Engineer: The target is the bacterial UPF0250 protein AQUSIP_18180.

Target sequence: MTDKTIPPEESLLKFPCDFTLKVFGLSTDEFESAVLTIVHKHAPNLSGRAIQSRASQNGKYLALTITVHVESREQLDNIYRDLSSSPHVIMAL

Starting minibinder: QKLFRFSIDDVEELIDLIEEERGVKDRDSFFELVERKFERYARRGNPRFRSFARAFREFKARR

The predicted pose of the binder on its target:
């Protein structure tokens, strides 16, 4: 299976832009910390952007919504690569 | 259980959260996307995504 399809929300991106990451994992401090460390590594001005969270119905899982300012596709791809490699991240959209 | 050993109930809870966050209109297309992402990550050798992909297929079959 070739993966030539970009998720719809990414297909027409023009850089620089503000991009919204949605990241999912267990509802733990370790998950939140891991995600923020990864995002801050690639987007160090994160403090000016909203970080929102939402727990699943029984509170087991957490969705983090993180708006990042990205200068390039490469920067965005590096964030997704690191998120997909993290043992704490179940899914990044 | 291990960090990413998933039951069908776990998959249901997680999928409902993702659907709420994304605003899904076509559930079949959404399920295909989720499955492809986890299968791709599982092929890269991450065993926790293999556990989810397996449980997700069972969840889909029951719905």
């Amino acid at each position: 299976m070739t993966d030539k399809t970009i998720p719809p929300e990414e297909s027409l991106l023009k850089f620089p832009c503000d991009f919204t990451l949605k990241v999912f994992g267990l509802s733990t401090d370790e998950f939140e910390s891991a995600v923020l460390t990864i995002v801050h590594k690639h987007a160090p001005n994160l403090s000016g952007r909203a970080i929102q969270s939402r727990a699943s119905q029984n509170g087991k899982y957490l969705a983090l919504t993180i708006t990042v300012h990205v200068e390039s596709r490469e920067q965005l791809d590096n964030i997704y690569r690191d998120l997909s490699s993290s043992p704490h991240v179940i899914m990044a959209l | 259980q291990k960090l990413f050993r998933f039951s069908i109930d776990d998959v249901e809870e997680l999928i409902d959260l993702i659907e709420e966050e994304r605003g899904v209109k076509d559930r079949d297309s959404f399920f295909e996307l989720v499955e492809r992402k986890f299968e791709r990550y599982a092929r890269r050798g991450n065993p926790r995504f293999r556990s989810f992909a397996r449980a997700f297929r069972e969840f889909k079959a029951r719905r």

Analyst: All structures and binding changes discussed here are computed predictions, with no measurement to confirm them.

Engineer: What does K2P/F4L/E20R do to the starting binder?

Analyst: Predicted binding is improved, making this mutant the incumbent, the design that further swaps build on. The contacts don't explain why. Binder L4 loses the phenylalanine's contact with target P87 and H88, position 2 stays off the interface, and R20 replaces a salt bridge to target R54 with a nearby like charge.

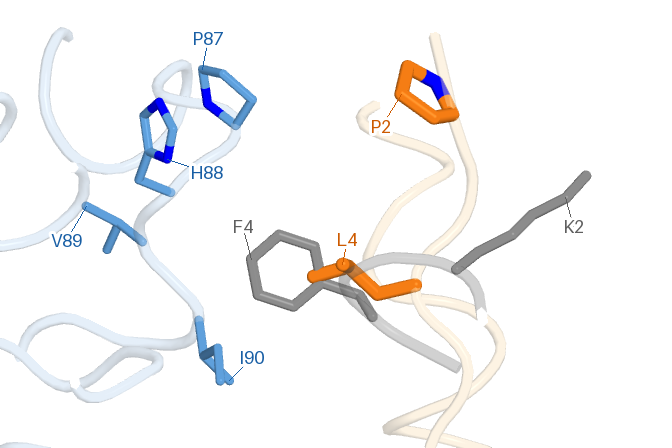
F4L and K2P near target P87, H88 and I90, with old side chains gray, new ones orange and target residues blue. Each close-up shows one of several predicted models, with close polar atoms joined by dashes; the text goes by what most predictions agree on, which may be fewer bonds.

Engineer: How does D10G/L14A/F52Y compare?

Analyst: Predicted binding is greatly reduced, and the binder cannot be placed reliably. In the incumbent, D10 forms a salt bridge with target K60, L14 rests against target Y61 and I90, and F52 grazes that isoleucine. Removing both a charge pair and hydrophobic bulk plausibly hurts, though no swap is isolated.

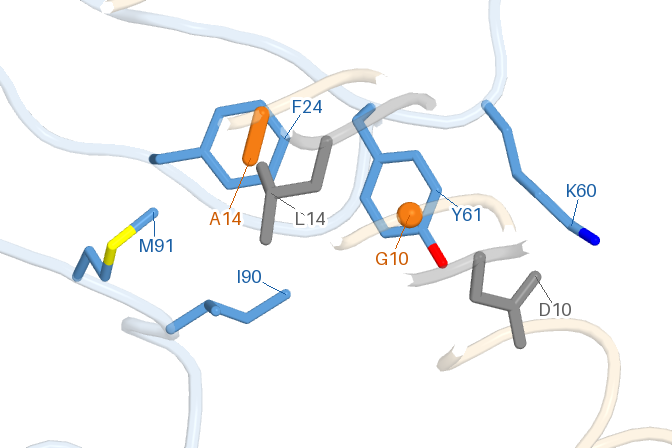
L14A and D10G beside target K60, Y61 and I90.

Engineer: And R22M/E39R?

Analyst: This mutant improves predicted binding and becomes the incumbent. Binder R22 had no lasting partner, whereas M22 meets target K22 and L93 in a shifted pose. Methionine probably suits a leucine and a lysine's carbon chain better than another positive charge does. Binder position 39 stays out of contact, but may still contribute.

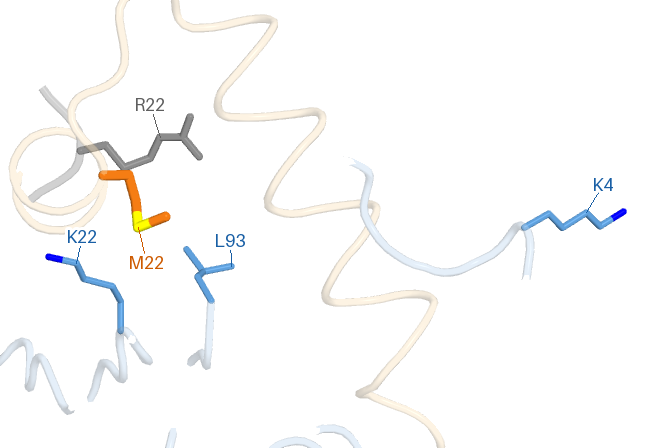
R22M with target K4, K22 and L93.

Engineer: What comes of E12R/D28E/R44L?

Analyst: Predicted binding is reduced, so the incumbent stays. Binder positions 12 and 28 engage nothing before or after, and L44 only brushes target R81 and S84. The cost may be indirect, since binder R40 loses a salt bridge to target D3 and a hydrogen bond to T5.

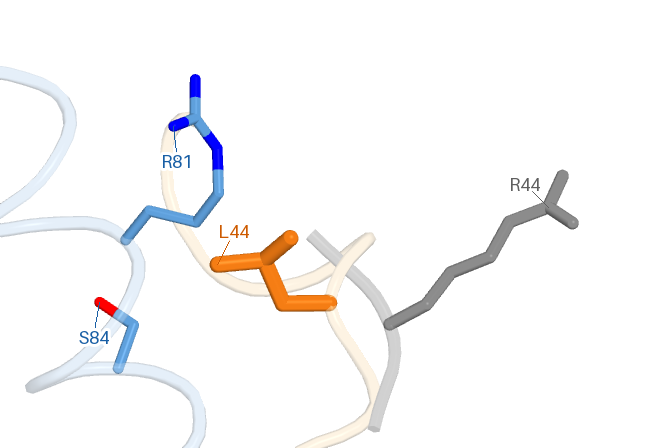
R44L near target R81 and S84.

Engineer: What about L14Y/L17V/F52N?

Analyst: It sharply reduces predicted binding, leaving no trustworthy pose. The incumbent's L17 nestles among target F24, R54, S56, Y61, L62 and A63, while its L14 and F52 both meet target I90. Valine may underfill the first site, tyrosine may crowd position 14, and asparagine offers little to a nonpolar patch.

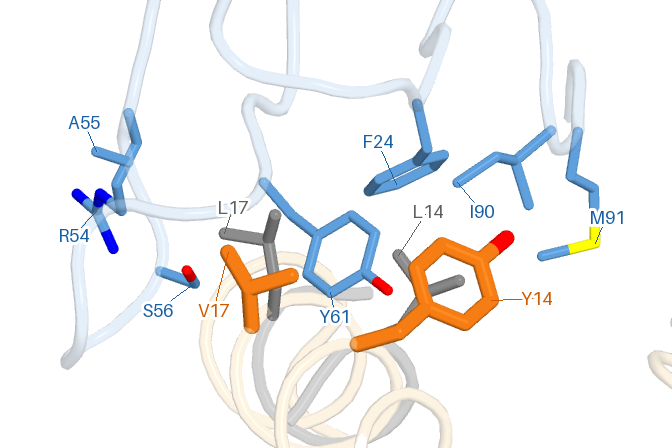
L17V and L14Y among target F24, R54, Y61 and I90.

Engineer: How does Q1L/D10Y/R20Y fare?

Analyst: Predicted binding is reduced. Binder Y10 still touches target K60 but cannot form the aspartate's salt bridge, a likely cost. Binder L1 and Y20 keep their predecessors' neighbors, target P87 and R54 respectively. Elsewhere, binder E21 loses its hydrogen bond to target T65.

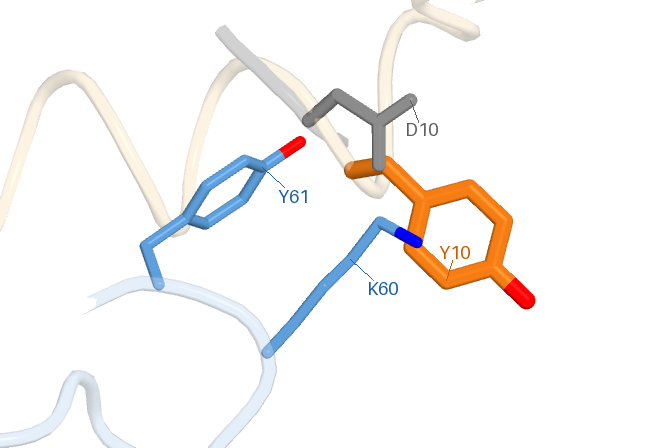
D10Y beside target K60 and Y61.

Engineer: And L33I/V34A/R48P?

Analyst: There is a large reduction in predicted binding. Binder R48 hydrogen-bonded to the backbone of target P87 and leaned on I90; with the binder repositioned, P48 lies against target Y80. Binder position 34 moves from target M91 to L93, and I33 has no regular partner. Proline may distort the third helix, though the smaller A34 could also matter.

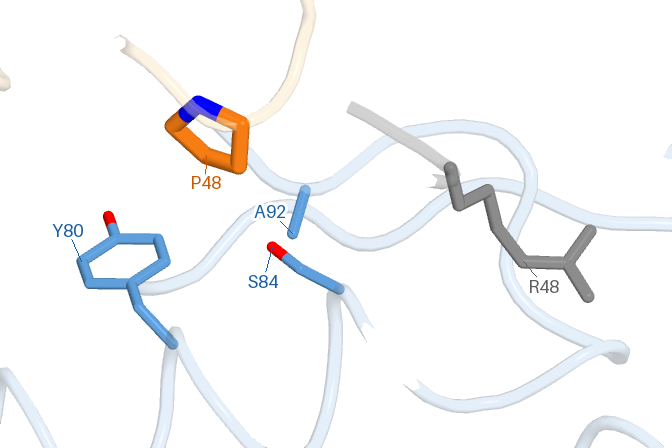
R48P near target Y80, S84 and A92, with the old binder overlaid on the new pose.

Engineer: What happens with L17D/E21D?

Analyst: The pair reduces predicted binding. Of the leucine's broad contact, binder D17 retains only target S56. Binder D21 keeps the salt bridges to target K22 and R54 but no longer reaches F24, A63 or T65. Charge pairing alone seems insufficient on this sheet, where length and nonpolar surface also appear to count.

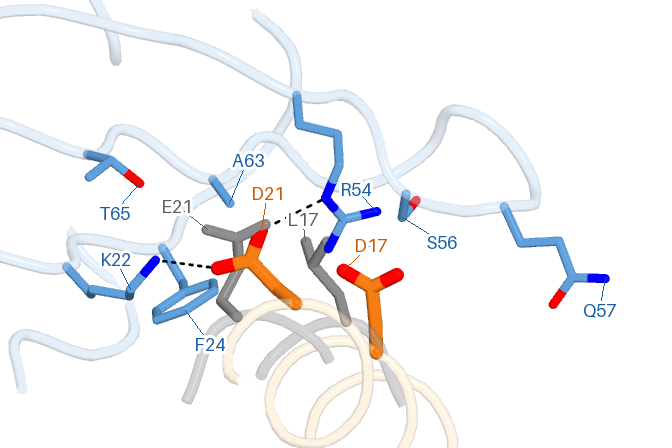
E21D and L17D facing target K22, F24, R54, S56 and T65.

Engineer: Where does E13L/E21Y/R36I land?

Analyst: Predicted binding is severely reduced, with no dependable placement. The incumbent's E13 hydrogen-bonds to the target loop from S56 to K60, its E21 pairs with target K22 and R54, and its R36 pairs with target E9. All the replacements are uncharged, so lost polar anchoring is a reasonable explanation.

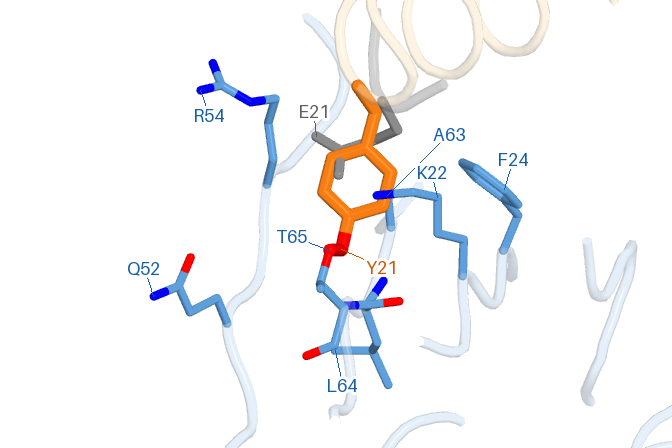
E21Y amid target K22, F24, R54 and T65.

Engineer: What does R48N do alone?

Analyst: It improves predicted binding and is carried forward. Binder N48 keeps the hydrogen bond to the backbone of target P87 while shedding the arginine's packing against P87 and I90. Binder Q1 gains a hydrogen bond to target H88, and binder L4 reaches target L26. Perhaps the shorter side chain lets the binder's N-terminus settle closer.

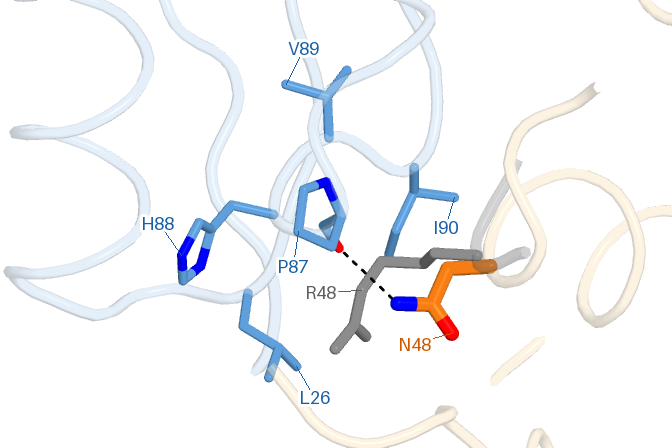
R48N beside target L26, P87, H88 and I90.

Engineer: And Q1P/L4Q/F49L on that incumbent?

Analyst: Here predicted binding is reduced. Binder P1 stays against target P87 and H88 without the hydrogen bond, Q4 keeps target L26 but loses I90, and L49 only skims target I90 and M91, where phenylalanine rested on M91. Thinner hydrophobic coverage may be responsible.

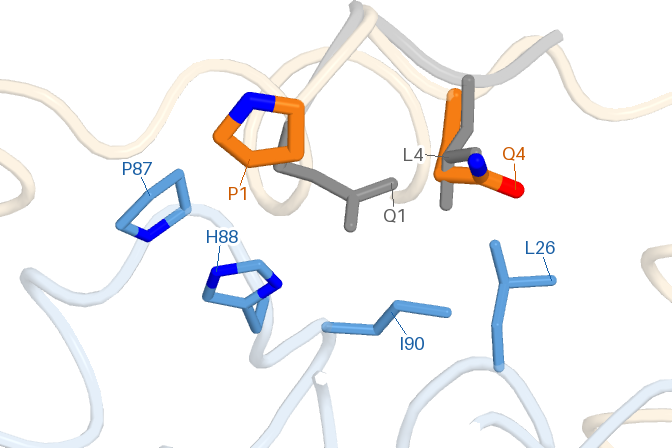
Q1P and L4Q near target L26, P87, H88 and I90.

Engineer: What is the result of L17N/R20H/K37F?

Analyst: Reduced predicted binding. Binder N17, like the earlier aspartate, holds only target S56, again suggesting a need for leucine's nonpolar bulk. Binder F37 gains target M91 and A92 but gives up a salt bridge to E10 and a hydrogen bond to Y80. A new hydrogen bond from binder H20 to target R54 apparently cannot compensate.

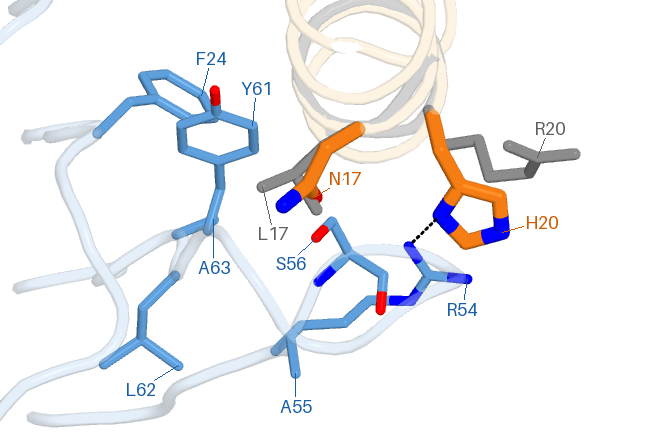
L17N and R20H with target F24, R54, S56 and Y61.

Engineer: How about L14N/Y41M?

Analyst: Predicted binding is greatly reduced, and the pose becomes uncertain. The incumbent's L14 covers target Y61 and I90, an unpromising home for a polar amide. Its Y41 hydrogen-bonds to target E10 and D77 and lies along Y80 and R81, and methionine lacks both ring and hydroxyl. Either loss could dominate.

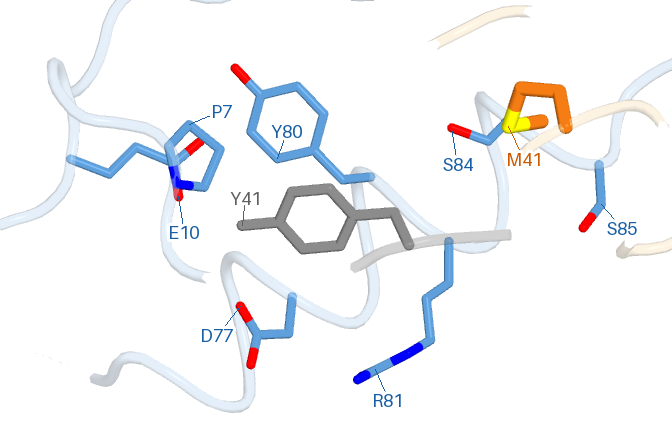
Y41M near target E10, D77, Y80 and R81, with the mutant overlaid on the earlier pose.

Engineer: And Q1P/R63Q?

Analyst: Predicted binding is essentially unchanged, and the incumbent is retained. Binder P1 again touches target P87 and H88 without hydrogen bonding, while position 63 remains unengaged. That bond looks dispensable, which points to L4Q or F49L as the likelier cost in the earlier mutant containing Q1P.

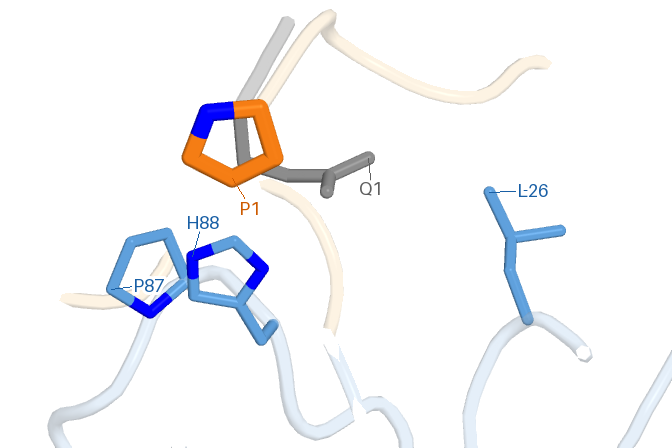
Q1P beside target L26, P87 and H88.

Engineer: What does L14V/I18M/A42E give?

Analyst: Improved predicted binding, and a new incumbent. Binder V14 keeps target Y61 but releases I90, M18 adds target L93 to F24 and M91, and E42 loses a faint contact with target S84. Binder F30 also gains target L93. A smaller hydrophobe one turn from a longer, flexible one may fit the sheet better, but the credit cannot be divided.

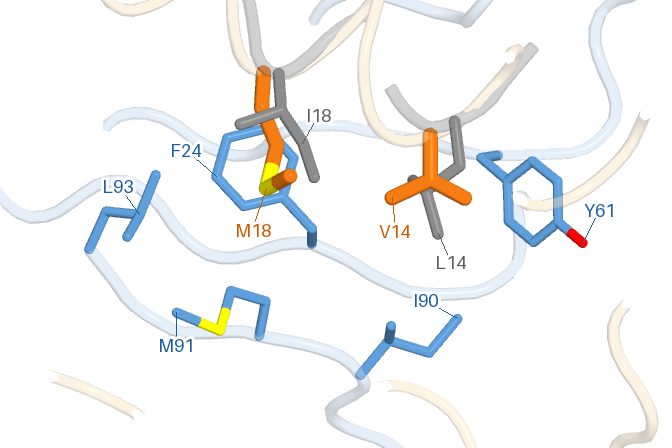
I18M and L14V against target F24, Y61, I90, M91 and L93.

Engineer: What follows from F6E/R40P?

Analyst: Predicted binding is heavily reduced. Binder F6 lay against target Y61 and I90, whereas E6 merely grazes target K60. Binder P40 loses the arginine's salt bridge to target D77. Both uncovering the hydrophobic patch and placing proline within the second helix are plausible causes.

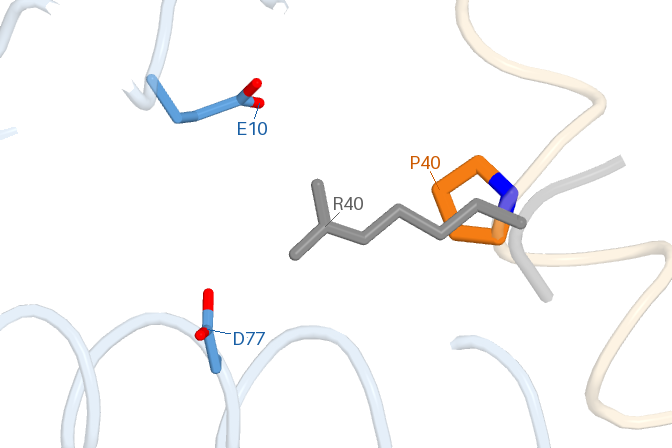
R40P near target E10 and D77.

Engineer: And F6I/N46L?

Analyst: This also reduces predicted binding by a wide margin. Binder I6 hardly reaches target Y61 and I90, so hydrophobicity may not suffice without the ring's size. Binder N46 hydrogen-bonded to the backbone of target S84, S86 and V89, while L46, lacking a side-chain amide, only brushes S84 and S85.

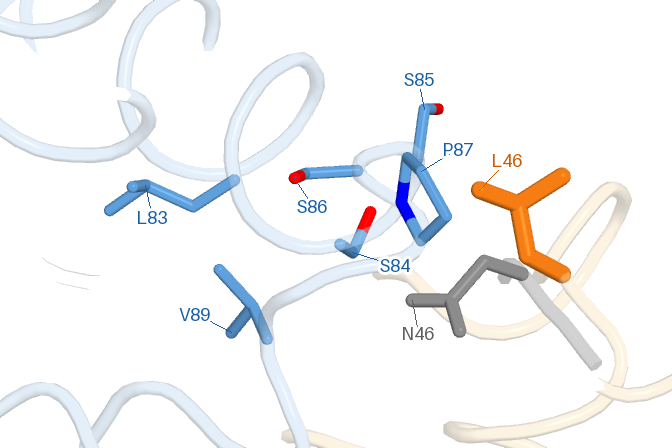
N46L beside target S84, S85, S86 and V89.

Engineer: How does M18I/K37N/R44L turn out?

Analyst: Its predicted binding is reduced. Binder I18 loses target L93, consistent with methionine's reach being useful. Binder N37 trades the salt bridge to target E10 for a hydrogen bond to the backbone of A92, and L44 adds a backbone hydrogen bond to target S85. Binder R40 also loses target D77, so the missing charge pairs may outweigh the new bonds.

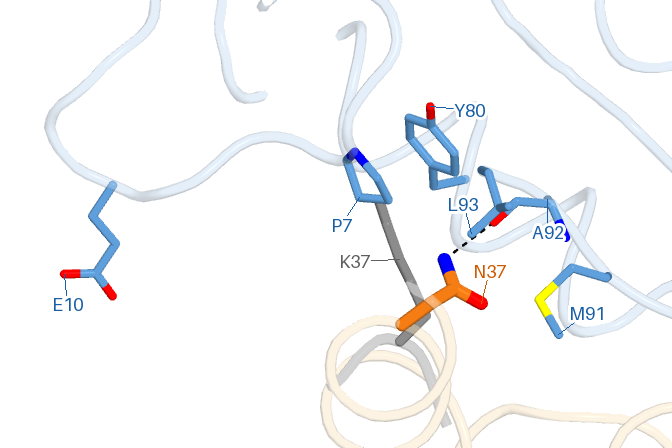
K37N with target E10, M91, A92 and L93.

Engineer: What about E13G/F30P?

Analyst: Predicted binding is strongly reduced. Binder E13 hydrogen-bonded to target S56, N58 and the backbone of K60, whereas glycine retains only a faint touch on S56. Binder P30 loses target L93 and may disturb the second helix, so both swaps are suspects.

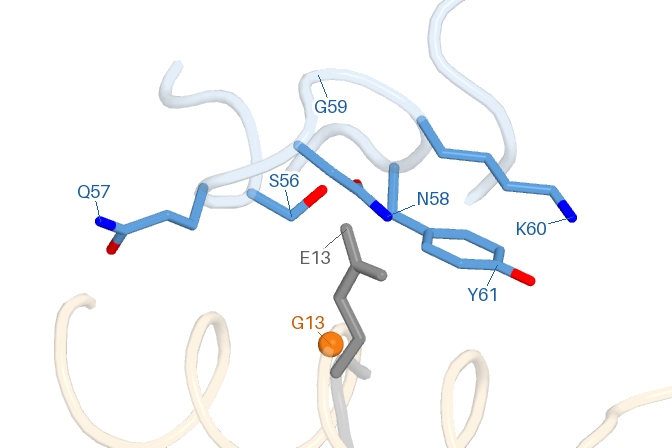
E13G beside target S56, N58, K60 and Y61.

Engineer: Which design is best overall?

Analyst: The incumbent carrying K2P/F4L/L14V/I18M/E20R/R22M/E39R/A42E/R48N. Its predicted binding is greatly improved over the start, and its interface is modelled with confidence.

Final sequence: QPLLRFSIDDVEEVIDLMEREMGVKDRDSFFELVERKFRRYERRGNPNFRSFARAFREFKARR

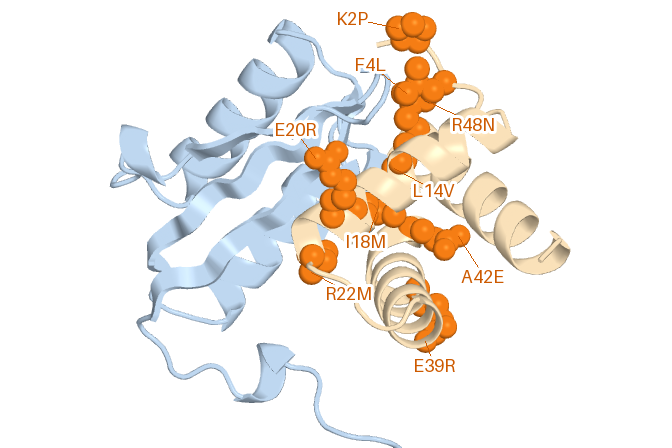
The final complex, with the target pale blue, the binder pale orange and side chains that differ from the start as orange spheres.

Engineer: What does this target want from a binder?

Analyst: The predictions favor hydrophobic cover over target F24, Y61, I90, M91 and L93. On the binder, that means leucine at 17, valine or leucine at 14, methionines at 18 and 22, and phenylalanines at 6, 49 and 52.

Around that core they favor matched polar groups on the binder: D10 for target K60, E13 for the target's S56 loop, E21 for target K22 and R54, and K37 and R40 for target E10 and D77. Binder Y41 lies along the target helix, while asparagines at 46 and 48 bond to the target backbone from S84 to V89.

They disfavor polar replacements in the core, shortened or uncharged anchors, and prolines at helical positions 30, 40 and 48. Only R48N appears alone, so the other preferences are inferred from combined swaps.